User: This site mixes exposed hydrocarbon with charged side chains along helices and loops, so a binder has to cover greasy patches without stranding charges. The target is a DUF357 domain-containing protein from a Candidatus Aenigmatarchaeota archaeon, and the binder is a nanobody, numbered sequentially along its chain.

Target: MEFEKEVENEIKKMEEIVKKIKLKDPVATEVYNLALSYLIDAKHFLEGKDFLRAFEAVIICWAYIDACLHFNFLEVPEEFKDYFTV

Starting nanobody: EVQLVESGGGTVQPGGSLRLSCEVSGTIYSINTMGWDRQAPGKQRELVATITNNIVLEYADSVKGRFAISRDKDKNTVYLEMNNLKPEDTAVYYCDVEYDVPGGSLLDSSWGQGTQVTVSS

Modelled complex:
């Protein structure tokens, strides 16, 4: 599978996940919105065929969400927990 | 206990416009994601547009630049503005929602019964 296809798959997976994230503590609202903004950036970079920056952006989105999960600021369905370090 | 009521569908000529609405009612604490899917006769259901936490997340490639999703936070209502409609847009349009209820640990999902959009000359 090409790197470009791997980046596309990563972004599509993250799109699926963010639709189902529960915001448990409003203190994390700004960081969660920032994570969503990085996902939008990743999609923009993918459309422009800048796969390196697309991958970078989706991983930043992932990292913000992962951190929030560890602080119990967000919750994700059990089926997606393997995608994160929780 | 959550109900979704779609409206605004109908028959228009190519190049026409429609505005779909979906009102979500029932016992809900908050709504995370709202969106629109569509299913044409003999085709698989496809995603049209999604808005998550008031950020437009996605449009299908086939509708970019012609459709716009928006949300009214005060009414738990999502809209789909459809412009420059084409015969290929003929389908049943379904709204969907990911929402939280008091005391719930995870989001629940629901979708409506659909509203017909027909584009024909």
């Amino acid at each position: 599978m090409e790197f470009e296809k791997e980046v596309e798959n990563e972004i599509k997976k993250m799109e699926e996940i963010v639709k189902k994230i529960k915001l448990k503590d409003p203190v994390a609202t700004e960081v969660y919105n920032l994570a969503l903004s990085y996902l939008i950036d990743a999609k923009h970079f993918l459309e422009g065929k800048d796969f390196l920056r697309a991958f970078e952006a989706v991983i930043i989105c992932w990292a913000y969400i992962d951190a929030c999960l560890h602080f119990n600021f967000l919750e994700v369905p059990e089926e997606f927990k393997d995608y994160f370090t929780v | 206990e959550v109900q979704l009521v779609e409206s605004g569908g109908g028959t228009v000529q190519p190049g026409g416009s429609l505005r779909l609405s979906c009102e979500v009612s029932g016992t809900i604490y908050s709504i995370n994601t709202m969106g629109w899917d569509r299913q044409a006769p003999g085709k698989q259901r496809e995603l049209v547009a999604t808005i998550t936490n008031n950020i437009v997340l996605e449009y299908a490639d086939s509708v970019k630049g012609r459709f716009a999703i928006s949300r009214d936070k005060d009414k738990n209502t999502v809209y789909l503005e459809m412009n420059n409609l084409k015969p290929e847009d003929t389908a049943v349009y379904y709204c969907d929602v990911e929402y939280d209820v008091p005391g719930g640990s995870l989001l629940d999902s629901s979708w409506g019964q659909g509203t017909q959009v027909t584009v024909s000359s």

Model: All structures and outcomes here come from prediction rather than measurement, so real binding may differ. The starting nanobody reaches the target's Val18 and Lys19 with CDR1 and CDR2, the helix around Leu36 with CDR2, and Lys20, Lys22 and Pro77 with CDR3.

User: True or false: with V56L, the nanobody no longer binds as well as the starting design.

Model: False; predicted binding is far better. In CDR2, Val56 only grazes the target's Ile40, whereas the longer leucine packs against Leu39, plausibly burying more hydrocarbon. Nearby, the binder's Thr52 gains contact with the target's Val18, though its Lys64 loses a salt bridge to Glu47. V56L is carried forward.

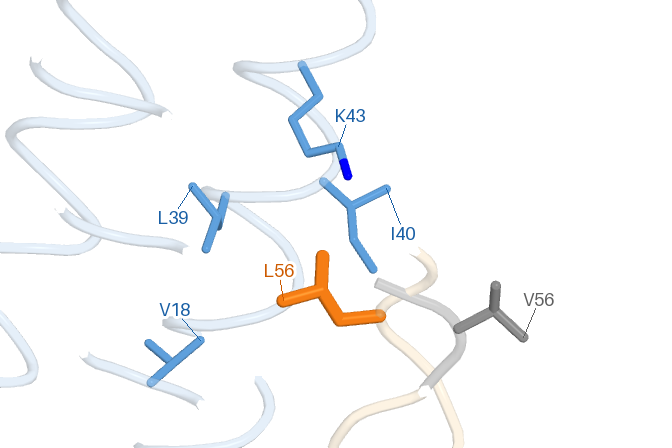
V56L near the target's Leu39 and Ile40, with the old side chain gray, the new one orange and target residues blue. Only one of the repeated predictions is pictured each time, with dashes for its possible hydrogen bonds; the discussion ignores those that don't recur across predictions.

User: Summarise the binding consequence of T33K.

Model: Greatly reduced binding is predicted. The binder's Thr33, in CDR1, rests against the target's Lys19, and the candidate has no reliable docked arrangement. A long, positive side chain may crowd and repel that lysine.

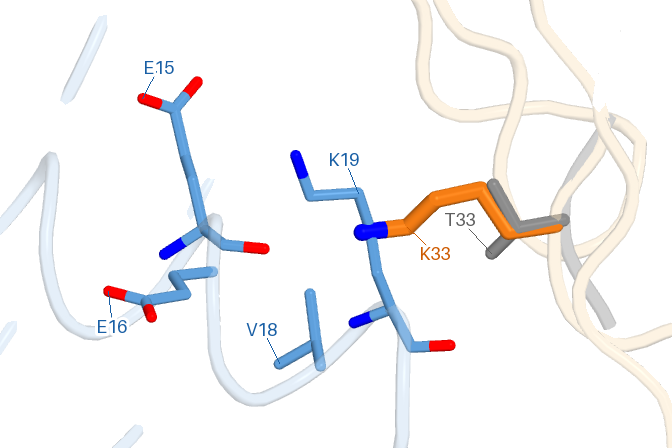
T33K overlaid on the earlier pose, near the target's Val18 and Lys19.

User: Assuming N53R were built, would it beat the best design so far?

Model: Probably not; it is predicted to fall far short. Asn53 in CDR2 hydrogen-bonds to the target's Asn33 and touches Leu36. With arginine in this background, the model cannot place the nanobody confidently, and the contacts don't reveal why.

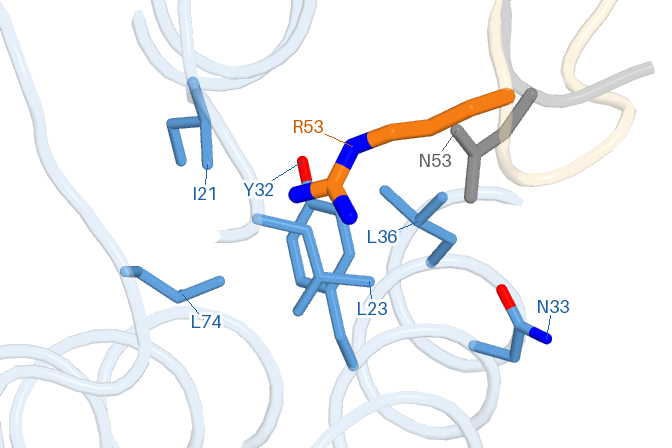
N53R overlaid on the earlier pose, near the target's Tyr32, Asn33 and Leu36.

User: What happens to binding with E98D?

Model: It gets weaker in the prediction. Both acids at this CDR3 position form a salt bridge with the target's Lys20, but the binder loses packing elsewhere, on Val18, Lys19 and Leu36. The shorter aspartate may keep its partner by shifting the nanobody.

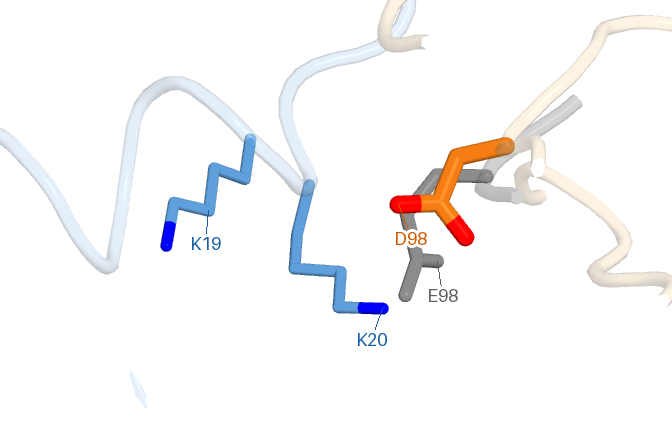
E98D beside the target's Lys19 and Lys20.

User: What consequence do L56F, E58F and E98S have together?

Model: Predicted binding becomes much weaker, with no dependable pose. Glu58 in CDR2 lies against the target's like-charged Glu15 but forms a salt bridge with Lys19. This candidate removes the acids paired with Lys19 and Lys20 and puts a rigid ring where leucine meets Leu39. Any of these could be responsible.

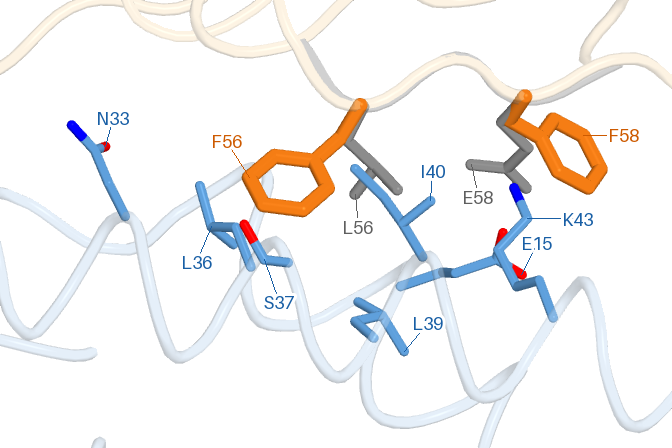
L56F and E58F overlaid on the earlier pose, near the target's Glu15, Leu39 and Ile40.

User: True or false: with T33W, L56E and E98D, the nanobody no longer matches the best design so far.

Model: True; it is expected to bind far less well, and its placement is uncertain. E98D is already unfavorable alone. Tryptophan may also crowd the target's Lys19, and glutamate brings charge to the greasy Leu39.

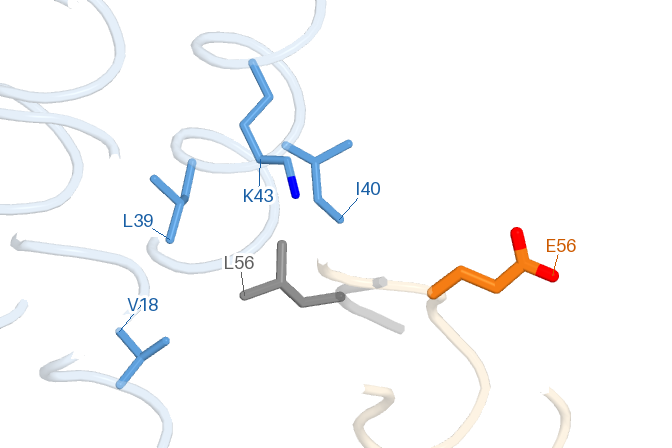
L56E overlaid on the earlier pose, near the target's Leu39 and Ile40.

User: Summarise what L106D does to binding.

Model: The model predicts a large reduction. Leu106 in CDR3 packs against the target's Glu75 and Pro77, and no convincing complex emerges with aspartate. It probably gives up nonpolar contact while bringing a negative charge close to Glu75.

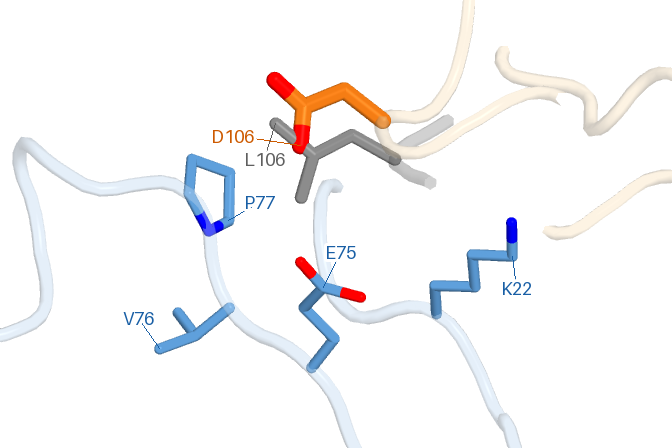
L106D near the target's Glu75, Val76 and Pro77.

User: Would a candidate with T52Y, I55N and E58Y beat the best design so far?

Model: Probably not; predicted binding is far poorer, without a settled pose. In CDR2, Thr52 touches the target's Val18, while Ile55 covers Leu36 and Ile40. The tyrosines may be too bulky, asparagine is a polar substitute for isoleucine, and the acid facing Lys19 is gone. Their effects can't be separated.

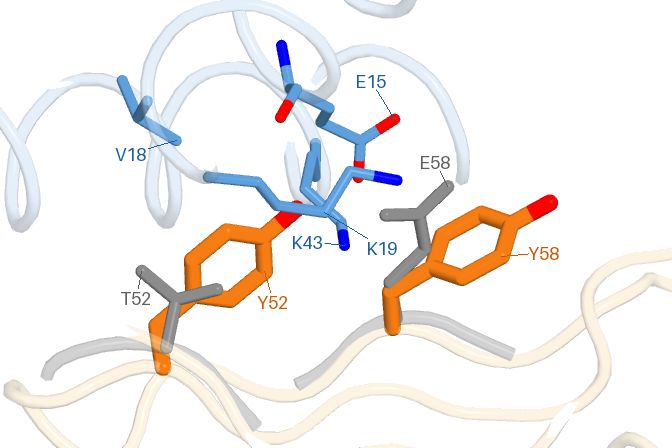
T52Y and E58Y overlaid on the earlier pose, near the target's Glu15, Val18 and Lys19.

User: What happens if we go with E58W alone?

Model: Modelled binding gets much weaker, and no trustworthy arrangement appears. Tryptophan removes the like-charge pairing with the target's Glu15, but also the salt bridge to Lys19. That loss, or the ring's bulk, may outweigh any relief.

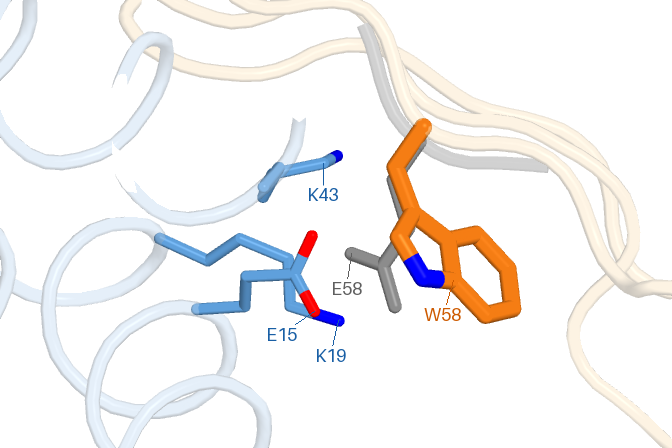
E58W overlaid on the earlier pose, near the target's Glu15, Lys19 and Lys43.

User: What consequence do T52Y, L56R and E58I have?

Model: Binding is predicted to become far weaker, with the docking unresolved. The candidate puts a large ring by the target's Val18, a charge by Leu39 and hydrocarbon in place of Lys19's acidic partner. Each is a plausible mismatch.

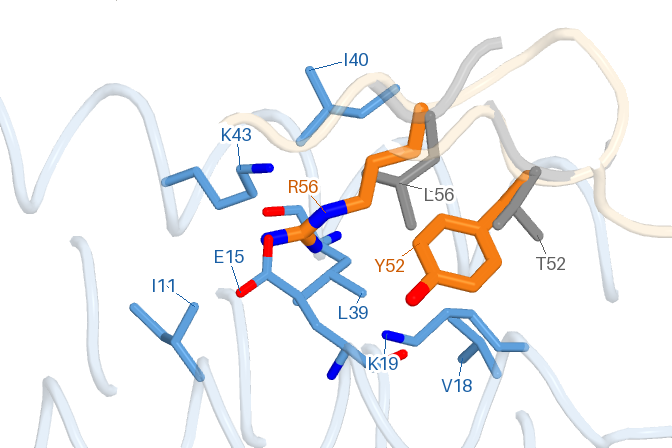
T52Y and L56R overlaid on the earlier pose, near the target's Val18, Leu39 and Lys43.

User: True or false: with T52V, the nanobody no longer binds as well as the best design so far.

Model: False; it is predicted to bind about as well. Valine swaps threonine's hydroxyl for a methyl, keeps contact with the target's Val18 and adds Lys19. Meanwhile the binder's Ile55 trades Ile40 for Asn33. The hydroxyl seems dispensable, but the best design so far stays unchanged.

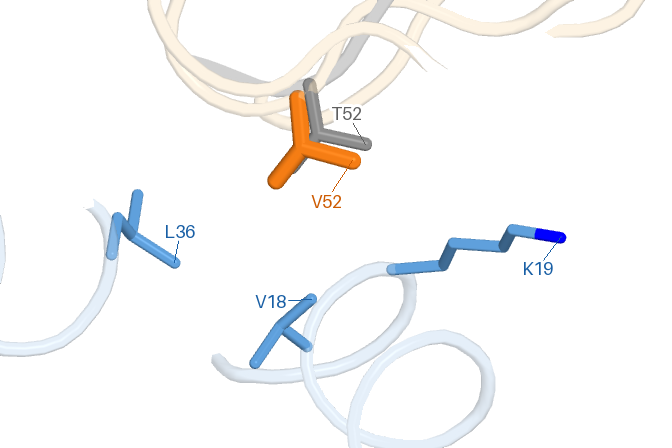
T52V beside the target's Val18, Lys19 and Leu36.

User: Summarise the effect of I55M, E58S and S105Y.

Model: Sharply reduced binding is expected, with no credible pose. Methionine changes the shape covering the target's Leu36 and Ile40, and serine cannot form the salt bridge to Lys19. Tyrosine adds bulk in CDR3, where Ser105 only skims Lys22 and Glu75. No single mutation can be blamed.

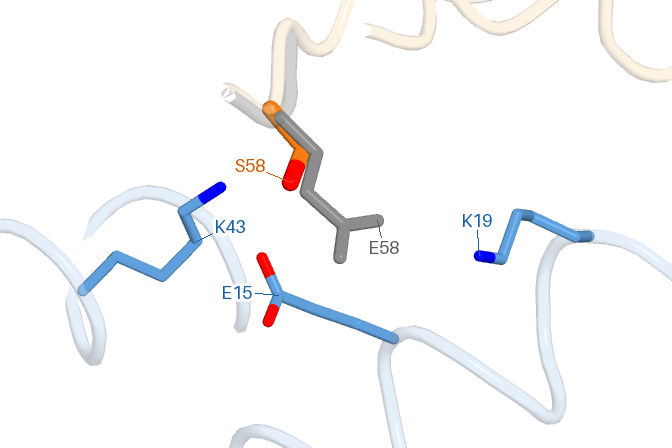
E58S overlaid on the earlier pose, near the target's Glu15, Lys19 and Lys43.

User: Assuming L106P were built, would it beat the best design so far?

Model: Probably not; the prediction has it falling short. Leucine packs on the target's Glu75 and Pro77, whereas proline just brushes Glu75, and the binder's Ile55 also loses Ile40. Being nonpolar is apparently not enough without reach.

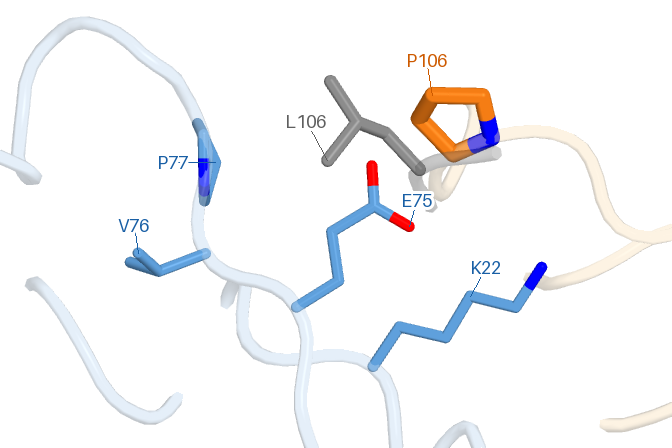
L106P near the target's Glu75, Val76 and Pro77.

User: What happens with T52V, N53R and S105E together?

Model: Predicted binding improves. Val52 extends from the target's Val18 to Lys19 and Leu36. Arg53 keeps the hydrogen bond to Asn33 and the contact with Leu36, and adds packing on Tyr32. Glu105, like serine, hardly meets Lys22 or Glu75.

Alone, T52V is neutral and N53R strongly unfavorable, so arginine's effect seems to depend on the accompanying mutations. None can take sole credit, and all three are carried forward.

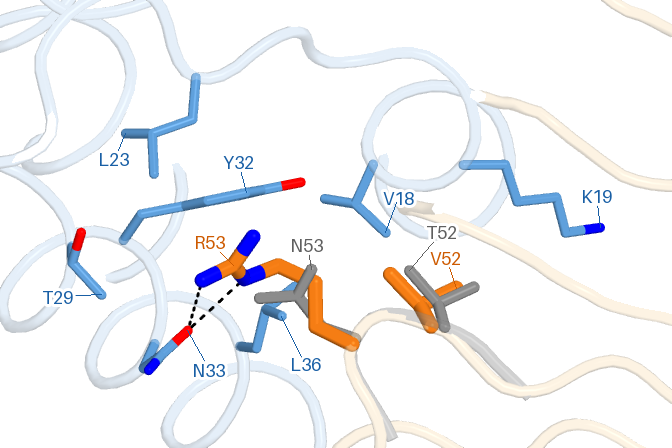
T52V and N53R near the target's Val18, Tyr32, Asn33 and Leu36.

User: What consequence do V52F, R53F and L56T have?

Model: Computed binding becomes much weaker, and the nanobody finds no clear position. Phenylalanine may overfill valine's place by the target's Val18 and Leu36, and cannot replace arginine's hydrogen bond to Asn33. Threonine shortens the side chain that now covers Leu39 and Ile40. Any could contribute.

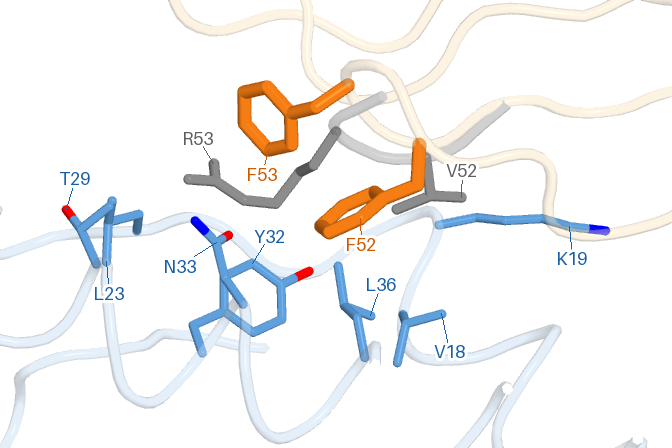
V52F and R53F overlaid on the earlier pose, near the target's Val18, Tyr32, Asn33 and Leu36.

User: True or false: with I55R, the nanobody no longer matches the best design so far.

Model: True; predicted binding is far worse, with no firm pose. Ile55 packs against the target's Asn33 and Leu36, and a long, charged arginine probably suits that helix surface less than compact hydrocarbon does.

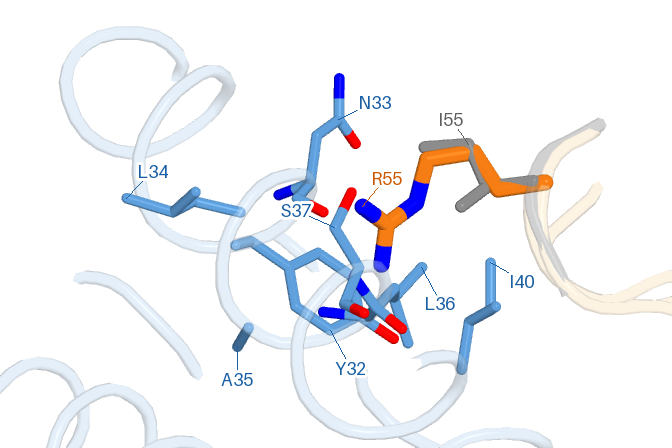
I55R overlaid on the earlier pose, near the target's Asn33, Leu36 and Ile40.

User: Summarise the binding consequence of E58N, L106W and L107D.

Model: Reduced binding is predicted. Asn58 gives up the salt bridge to the target's Lys19 for a hydrogen bond to Lys43. Trp106 keeps leucine's contacts from Glu75 to Pro77 and spreads onto Lys20, Ile21 and Lys22. Leu107 in CDR3 covers that latter stretch, but aspartate scarcely reaches Lys22. The binder's Leu57 and Gly104 also lose backbone hydrogen bonds, to Lys43 and Lys22. The losses apparently outweigh the new contacts.

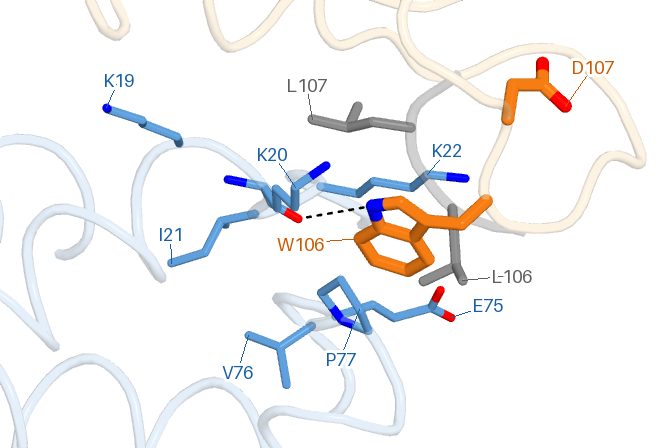
L106W and L107D near the target's Lys20, Ile21, Lys22 and Pro77.

User: Which design comes out best, and what does this target want?

Model: The best carries T52V, N53R, V56L and S105E. It is predicted to bind far better than the start, with moderate confidence in its interface.

Final nanobody: EVQLVESGGGTVQPGGSLRLSCEVSGTIYSINTMGWDRQAPGKQRELVATIVRNILLEYADSVKGRFAISRDKDKNTVYLEMNNLKPEDTAVYYCDVEYDVPGGELLDSSWGQGTQVTVSS

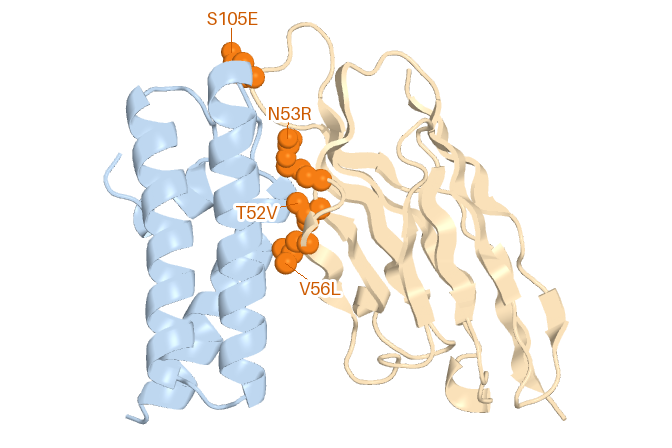
The final complex, with the target pale blue, the binder pale orange and side chains that differ from the start as orange spheres.

The predictions favor aliphatic CDR2 side chains against the target's helices: Leu56 on Leu39 and Ile40, the clearest single gain, Ile55 on Leu36, and a small valine or threonine at 52 on Val18. The binder's Arg53 meets the target's Tyr32 and Asn33, but is favored only alongside Val52 and Glu105.

Around the target's Lys19, they favor keeping the binder's Glu58 and small Thr33, with Asn32 hydrogen-bonding to the target's backbone. In CDR3, the favored design has Glu98 by Lys20, Asp100 paired with Lys22, and leucines at 106 and 107 covering the stretches from Glu75 to Pro77 and from Lys20 to Lys22.

They disfavor lysine at 33, arginine at 55, tryptophan at 58, aspartate at 98, and aspartate or proline at 106. Rings at 52 and charges at 56 also look risky, though that evidence comes only from combined mutations.